Swaps in a nanobody against an ArsR-type protein

The target is an HTH arsR-type domain-containing protein from Entotheonella, possibly a single domain of it.

Target sequence: MKPIVDLIETETLPRYSDAFKALGHPARLQIFFFLVTKGAEGGNVSEIKAHVGIPDSTLSHHLETLRHAQLLHSDKQQQWIYYRVNVEMTNDLVRLLTACC

Starting nanobody (both chains numbered sequentially, without an antibody scheme): QVQLQESGGGLVQAGGSLRLSCAASGSISRIINIGWYRQAPGKEREFVAGIFLGHLILYADSVKGRFTISRDNDTVYLQMNSLKPEDTAVYYCAADVPPEGSRYDLKRYWGQGTQVTVSS

Backbone model:
């Protein structure tokens, strides 16, 4: 069986690396798994803030970090922005981490 | 298109148990997420337990150790043990399915709900 590094093309490695860096923060892990439980409906900023005890200015930065790393999608519905887990990216990361096992 | 039917709700004394069922029909092979949510009067709907991304089981902190979710083909179960009055709510089953031809979107389908009442 080839090492996992050999299975990853040069173009995709930075994308996965960015995703892991984005998840490498306790607050971002809390946000991410909360949004997993929200499923297709996602969560707006108020809902996320209620479940993660961090300042508004910091929360906005964390959400943008996760979105830029393609771990979240955002959807603007008139007065609210909703965040949802990117299922395809998340499944890709799971497949990557479990390919050796 | 998925249709969900909950059953198994009822009245139970504190400390008792109930087992909820959610029968799914339609495009059930395409379900990505399926789980249980509840809403008590005057409160917002909250997550209880779910099977996500095909295999990841998560529980709300308030029910860990007391509730167990499981799936048998087209039916998802919630075994609720050591019930407390604060577990009183309407329990809803929900499933997320990608629309036909979509890789990035999910659509959520809800059941009608089943009432669980825990008396002290």
């Amino acid at each position: 069986m080839k090492p996992i590094v050999d299975l990853i093309e040069t173009e995709t490695l930075p994308r996965y690396s960015d995703a892991f860096k984005a998840l490498g923060h306790p607050a971002r892990l809390q946000i991410f798994f909360f949004l997993v439980t929200k499923g297709a409906e996602g969560g707006n900023v108020s809902e996320i803030k209620a479940h993660v005890g961090i300042p508004d200015s910091t929360l906005s930065h964390h959400l943008e970090t996760l979105r830029h790393a393609q771990l979240l999608h955002s959807d603007k519905q008139q007065q609210w922005i909703y965040y949802r887990v990117n299922v395809e990216m998340t499944n890709d990361l799971v497949r990557l981490l479990t390919a050796c096992c | 298109q998925v249709q969900l039917q909950e059953s198994g709700g009822g009245l139970v004394q504190a400390g008792g148990s109930l087992r909820l069922s959610c029968a799914a029909s339609g495009s059930i092979s395409r379900i990505i997420n399926i789980g249980w949510y509840r809403q008590a009067p005057g409160k917002e709907r909250e997550f209880v337990a779910g099977i996500f991304l095909g295999h990841l089981i998560l529980y709300a902190d308030s029910v860990k150790g007391r509730f167990t979710i499981s799936r048998d083909n087209d039916t998802v179960y919630l075994q609720m043990n050591s019930l407390k009055p604060e577990d009183t709510a309407v329990y809803y089953c929900a499933a997320d399915v990608p629309p036909e031809g979509s890789r990035y979107d999910l659509k959520r389908y809800w059941g009608q709900g089943t009432q669980v009442t825990v008396s002290s």

All structures and binding outcomes here are computed, and none is measured.

1. The binder's Phe52, in CDR2, rests on the target's Val36 and Thr37, while Lys107 in CDR3 only grazes Ala40. What does F52I/K107R do? Prediction: a large loss, with no reliable placement of the binder. Isoleucine may cover that helical patch less well than a flat ring, but either swap could be responsible. The starting design remains the incumbent.

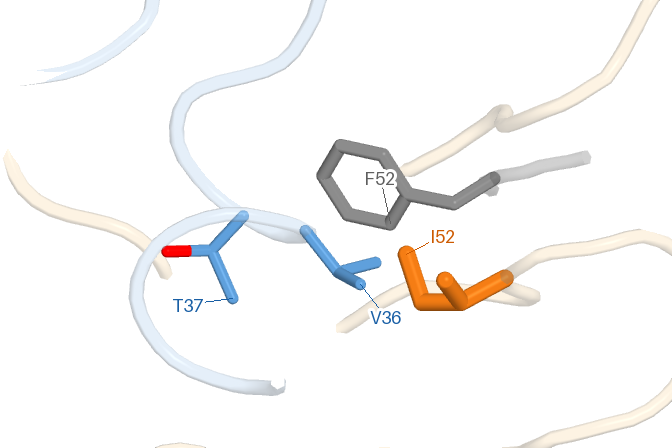
F52I beside the target's Val36 and Thr37, with the old side chain gray, the new one orange and target residues blue. Throughout, dashed lines are the polar contacts of just the one model drawn; only those that persist from model to model count as bonds in the text.

2. Asp96 in the binder's CDR3 lies against the target's Gly39 and Ala40 and hydrogen-bonds to the Ala40 backbone. How does D96T fare? Prediction: binding is far weaker, and the complex no longer settles into a clear arrangement. This lone swap suggests that aspartate's carboxylate suits the target's loop better than a hydroxyl on a branched side chain.

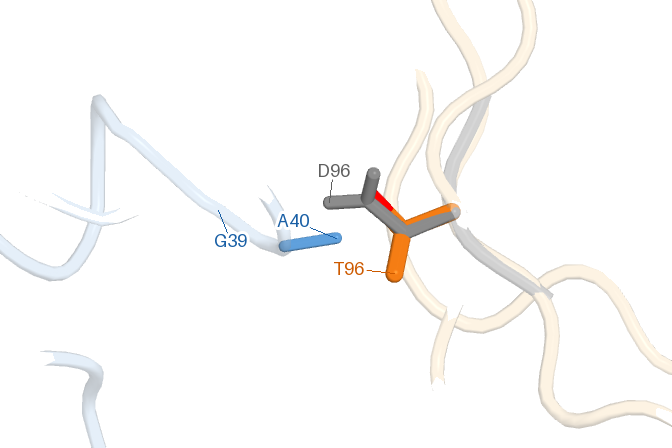
D96T, laid onto the earlier design's pose, near the target's Gly39 and Ala40.

3. The binder's Leu53, in CDR2, contacts the target's Val87, and Tyr104 in CDR3 brushes His73, Arg84 and Glu88. What follows from L53N/Y104T? Prediction: the design comes out far behind, its position on the target uncertain. A polar amide is plausibly a poor partner for valine, though the loss of the tyrosine may also count.

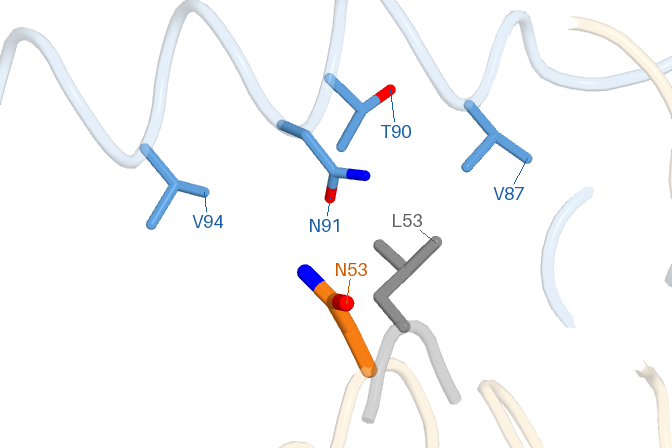
L53N with the target's Val87, Thr90, Asn91 and Val94.

4. Arg103 in the binder's CDR3 forms a salt bridge with the target's Glu88, whereas Ile28 in CDR1 and Ile57 in CDR2 make no lasting contact. What about I28T/I57P/R103G? Prediction: the modelled interface deteriorates sharply, leaving no trustworthy pose. Glycine cannot form the salt bridge and proline could distort CDR2, but the trial does not separate these causes.

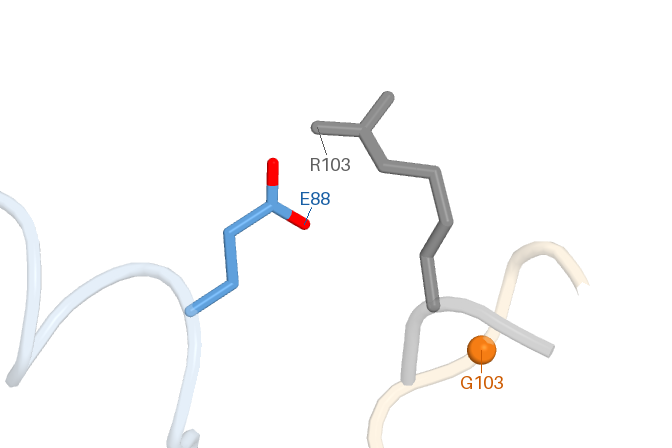
R103G with the target's Glu88.

5. D96K/Y104H replaces the binder's aspartate at the target's Gly39 and Ala40, and the tyrosine that skims His73, Arg84 and Glu88. How does it compare? Prediction: another large loss, without a dependable binding mode. Lysine is longer and oppositely charged, and cannot accept hydrogen bonds as aspartate does. That fits trial 2, although the histidine may contribute.

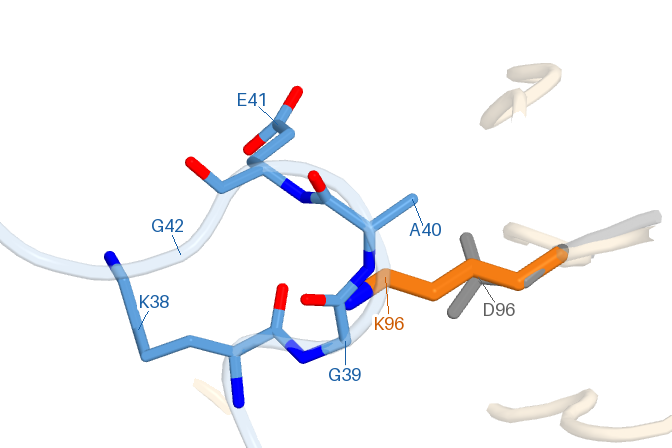
D96K, laid onto the earlier design's pose, beside the target's loop from Lys38 to Gly42.

6. The binder's Leu53 sits on the target's Val87, and Pro99 in CDR3 has no steady partner. What does L53F/P99I bring? Prediction: a gain, making this the new incumbent. Phe53 spreads over the target's Val85, Val87, Thr90 and Asn91, while Ile99 stays out of contact. The binder's His55 now reaches Val94 and its Leu106 reaches Val87. Its Asp96 stops pressing on Ala40, and its Glu44 is no longer near the target's like-charged Glu47. Broader coverage by the ring is the likeliest explanation, though Ile99 could help by reshaping CDR3.

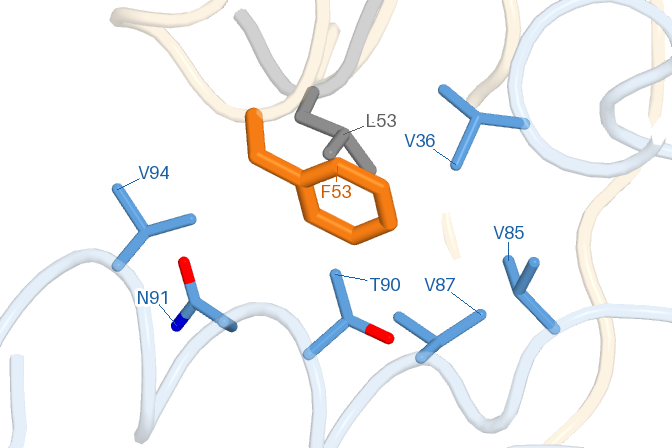
L53F among the target's Val36, Val85, Val87, Thr90, Asn91 and Val94.

7. His55 in the binder's CDR2 leans on the target's Val94 and Thr98. Does H55R make a difference? Prediction: binding is essentially unchanged, so the incumbent stays. Arg55 keeps both partners and adds a hydrogen bond to Thr98. That bond may do little more than replace one with water.

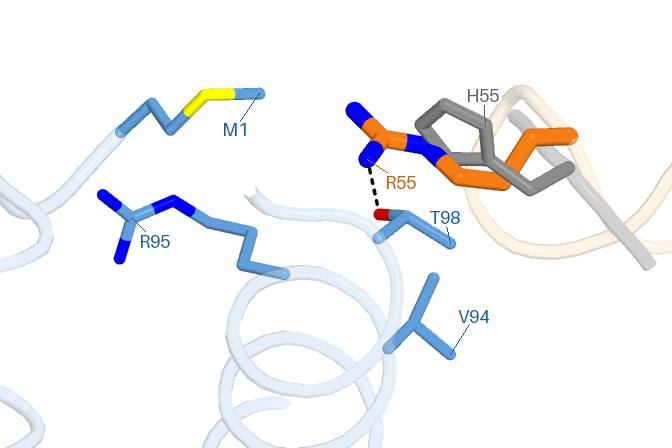
H55R near the target's Met1, Val94, Arg95 and Thr98.

8. In the incumbent, the binder's Tyr104 lies against the target's His73 and Asn86. What is the effect of Y104I? Prediction: the modelled interaction gets stronger, and the swap is carried forward. Ile104 retains those neighbours, and its backbone hydrogen-bonds to His73 and to the backbone of Val87. The binder's Asp105 also gains a hydrogen bond to His73. In this setting, isoleucine seems to let CDR3 seat its main chain against the target.

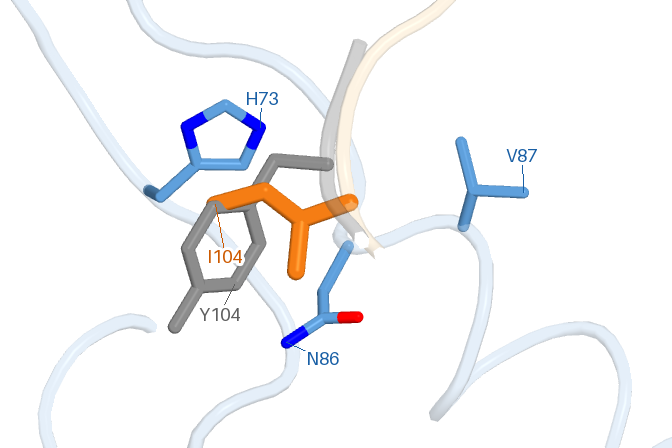
Y104I with the target's His73, Asn86 and Val87.

9. The binder's Phe53 covers the target's Val85, Val87, Thr90 and Asn91. How does F53W do? Prediction: it comes out behind the incumbent. Trp53 hydrogen-bonds to Asn91 and trades Val85 for Val94, while the binder's His55 loses Val94 and Thr98. The larger ring appears to crowd out its neighbour, a cost the new bond does not repay.

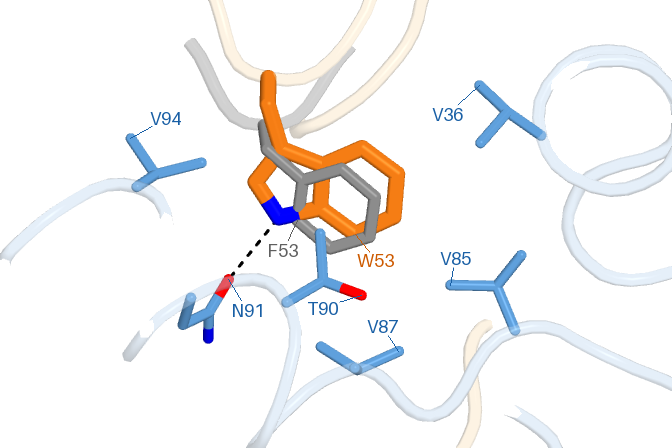
F53W among the target's Val36, Val85, Val87, Thr90, Asn91 and Val94.

10. The binder's Phe52 rests on the target's Val36 and Thr37, and Ile104 touches His73 and Asn86, its backbone bonded to His73 and Val87. What comes of F52W/I104L? Prediction: binding is much weaker. Trp52 keeps the same partners, Leu104 loses only the bond to Val87, and the binder's Asp96 slips off Gly39. Extra bulk at 52 might shift the binder, but these modest contact changes do not fully explain so large a drop.

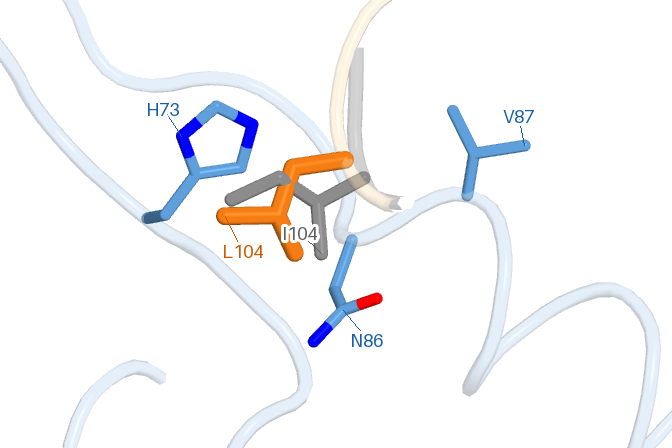
I104L with the target's His73, Asn86 and Val87.

11. The binder's Leu56, in CDR2, grazes the target's Phe33, Asp96 touches Gly39, and Ile104 engages His73, Asn86 and Val87. How does L56W/D96T/I104Q compare? Prediction: a large loss. Trp56 reaches Phe32, Phe33, Thr90 and Val94, Gln104 hydrogen-bonds to His73 and Asn86, and the binder's Arg108 forms a salt bridge with Glu41. However, Thr96 has no steady contact, the backbone bond to Val87 disappears, and the binder's Phe53 and Arg103 leave Val85 and Glu88, respectively. Given trial 2, D96T is the leading suspect.

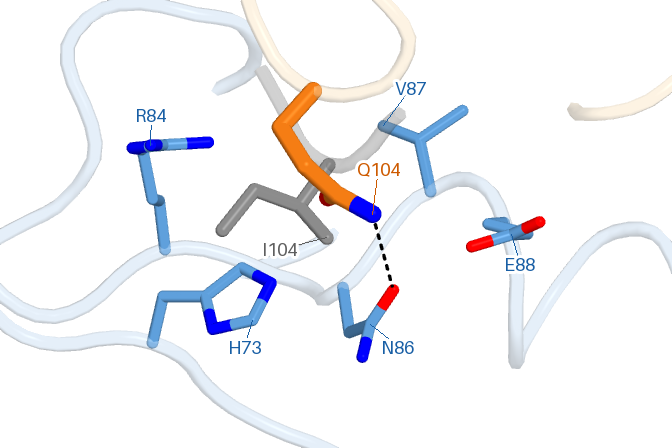
I104Q with the target's His73, Arg84, Asn86, Val87 and Glu88.

12. With Ile104 now in the binder, its His55 still contacts the target's Val94 and Thr98. What does H55R do in this background? Prediction: it finishes about level and is not kept. Arg55 again holds both contacts and hydrogen-bonds to Thr98, suggesting that either side chain serves here.

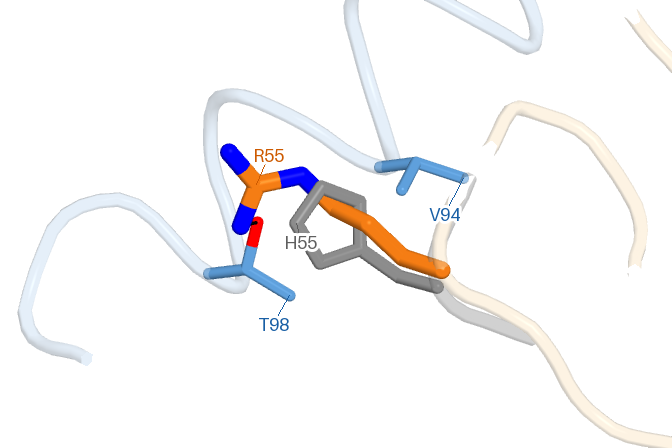
H55R with the target's Val94 and Thr98.

13. Leu58 in the binder's CDR2 meets the target's Val36. In CDR3, Asp105 hydrogen-bonds to His73 and forms a salt bridge with Arg84, while Leu106 touches Ala40 and Val87. What does L58Y/D105T/L106H do? Prediction: the modelled interface deteriorates greatly. Tyr58 shifts to Thr37, and Thr105 touches His73 without either polar link. His106 adds Gly39 and a bond to the Ala40 backbone, and the binder's Ile32 reaches Val87, but Ile104 loses its backbone bond to that valine. The lost polar links may outweigh the additions, though no swap is isolated.

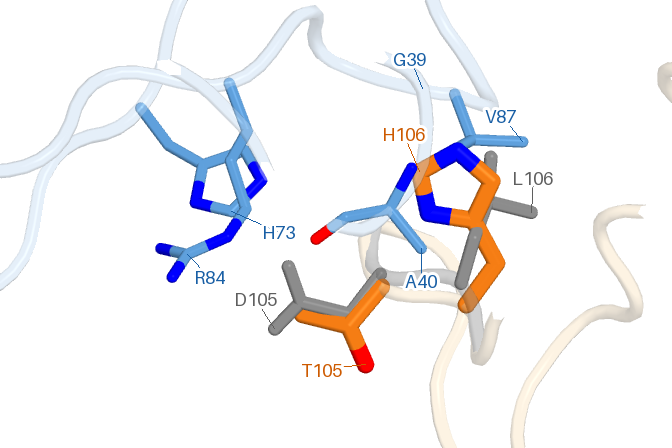
L106H and D105T with the target's Gly39, Ala40, His73, Arg84 and Val87.

14. Asn33 in the binder's CDR1 skims the target's Gly39, Asp105 pairs with His73 and Arg84, and Leu106 contacts Ala40 and Val87. Where does N33D/D105S/L106Y land? Prediction: behind the incumbent. Asp33 still only skims Gly39, Tyr106 adds Gly39 to leucine's contacts, and the binder's Trp110 settles on Glu41. Ser105 merely brushes His73 and Val87, so the missing salt bridge is again a plausible cost.

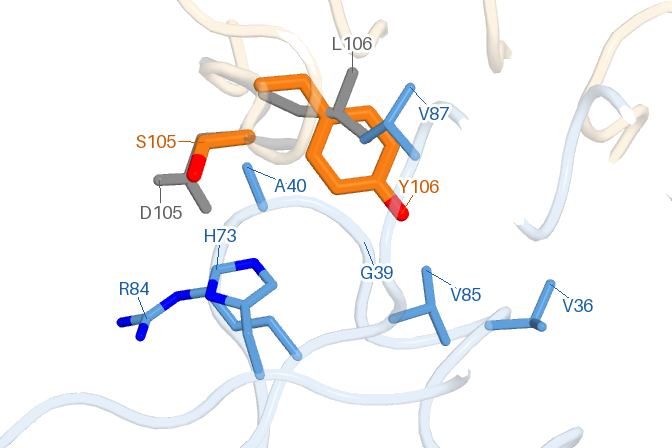
L106Y and D105S with the target's Val36, Gly39, Ala40, His73, Arg84, Val85 and Val87.

15. H55N/D96Y/D105E alters the binder's contacts with the target's Val94 and Thr98, with Gly39, and with His73 and Arg84, respectively. What results? Prediction: the modelled interaction gets far weaker, and no convincing pose emerges. Glutamate preserves the charge at 105 but changes its reach. Removing Asp96 may be explanation enough, although the three effects cannot be untangled.

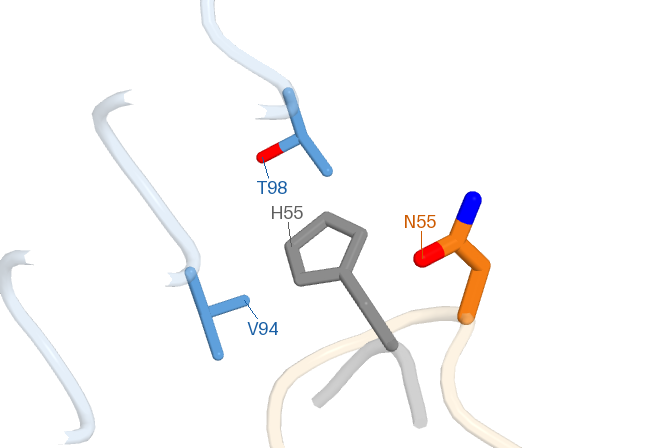
H55N, laid onto the earlier design's pose, near the target's Val94 and Thr98.

16. The binder's Ile32 in CDR1 and Pro98 in CDR3 have no steady contacts, while Ile104 engages the target's His73, Asn86 and Val87. How does I32L/P98I/I104Y fare? Prediction: the modelled interface improves, and this becomes the incumbent. Leu32 lightly touches Val87 and Asn91, Ile98 has no steady partner, and Tyr104 now lies on Val87 and Glu88. The binder's Asp96 and Arg108 hydrogen-bond to the backbones of Ala40 and Thr37, respectively, and its Trp110 rests on Glu41. Lost are Phe53's contact with Val85, His55's with Thr98 and Arg103's backbone bond to Glu88. Since isoleucine beat tyrosine in trial 8, the accompanying swaps may reposition CDR3, perhaps through the removal of proline.

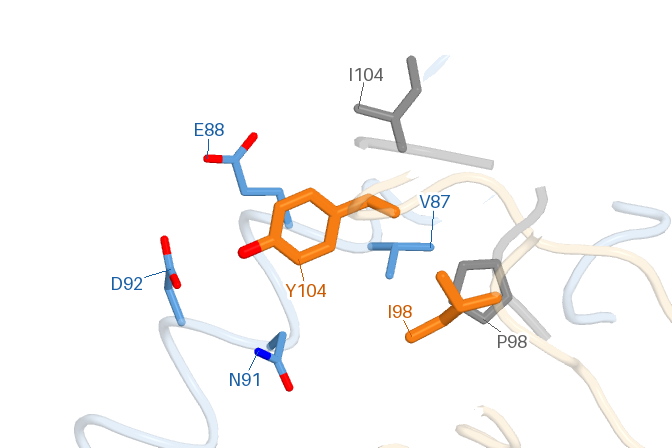
I104Y and P98I, with the old binder laid onto the new pose, near the target's Val87, Glu88, Asn91 and Asp92.

17. The binder's Leu56 contacts the target's Phe33, and Asp96 touches Gly39 and bonds to the Ala40 backbone. What does L56V/D96S yield? Prediction: a large loss, with the binder's placement unresolved. Both side chains become shorter and may fall short of their partners, and serine also lacks aspartate's charge.

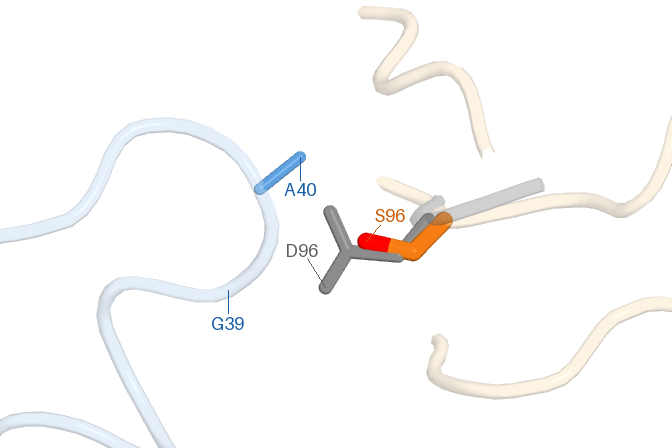
D96S, laid onto the earlier design's pose, near the target's Gly39 and Ala40.

The best design overall comes from trial 16 and differs from the start by I32L/L53F/P98I/P99I. Its predicted binding is far stronger than the starting design's, and its interface is modelled with confidence.

Final sequence: QVQLQESGGGLVQAGGSLRLSCAASGSISRILNIGWYRQAPGKEREFVAGIFFGHLILYADSVKGRFTISRDNDTVYLQMNSLKPEDTAVYYCAADVIIEGSRYDLKRYWGQGTQVTVSS

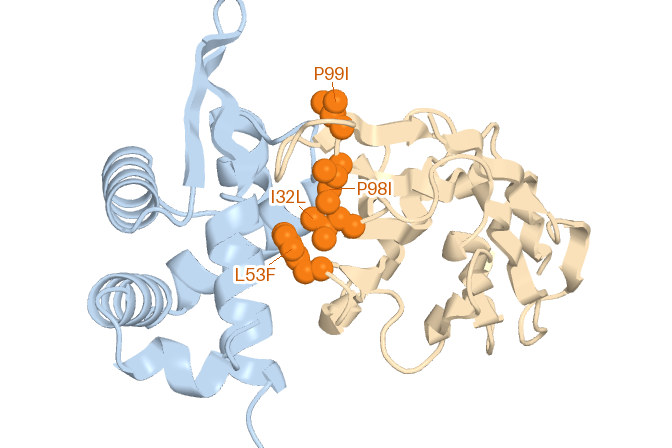
The final complex, with the target pale blue, the binder pale orange and side chains that differ from the start as orange spheres.

What does this target want from a binder? The predictions favor nonpolar coverage of two helical patches. The binder's Phe47, Phe52, Leu56 and Leu58 cover the target's Phe33, Val36 and Thr37. Its Phe53 covers Val87, Thr90 and Asn91, with Tyr104 and Leu106 also on Val87, and His55 on Val94. Phenylalanine is the preferred size at 53, where tryptophan does worse, and arginine can stand in at 55.

Around the target's Thr37 to Glu41, the predictions favor hydrogen-bonding partners. Asp96 has the best support, since every design replacing it suffers a large predicted loss, including one with no other swap. The binder's Tyr37 and Arg108 bond to the target's Thr37 backbone, and its Trp110 to Glu41, though these positions go untested.

In the binder's CDR3, the predictions favor isoleucine or tyrosine at 104, depending on the surrounding sequence. On evidence from combined swaps only, they also favor keeping Asp105 and replacing the prolines at 98 and 99 with isoleucine. They argue against removing Asp96, and against adding bulk or hydrogen bonds at the expense of a neighbour's contacts.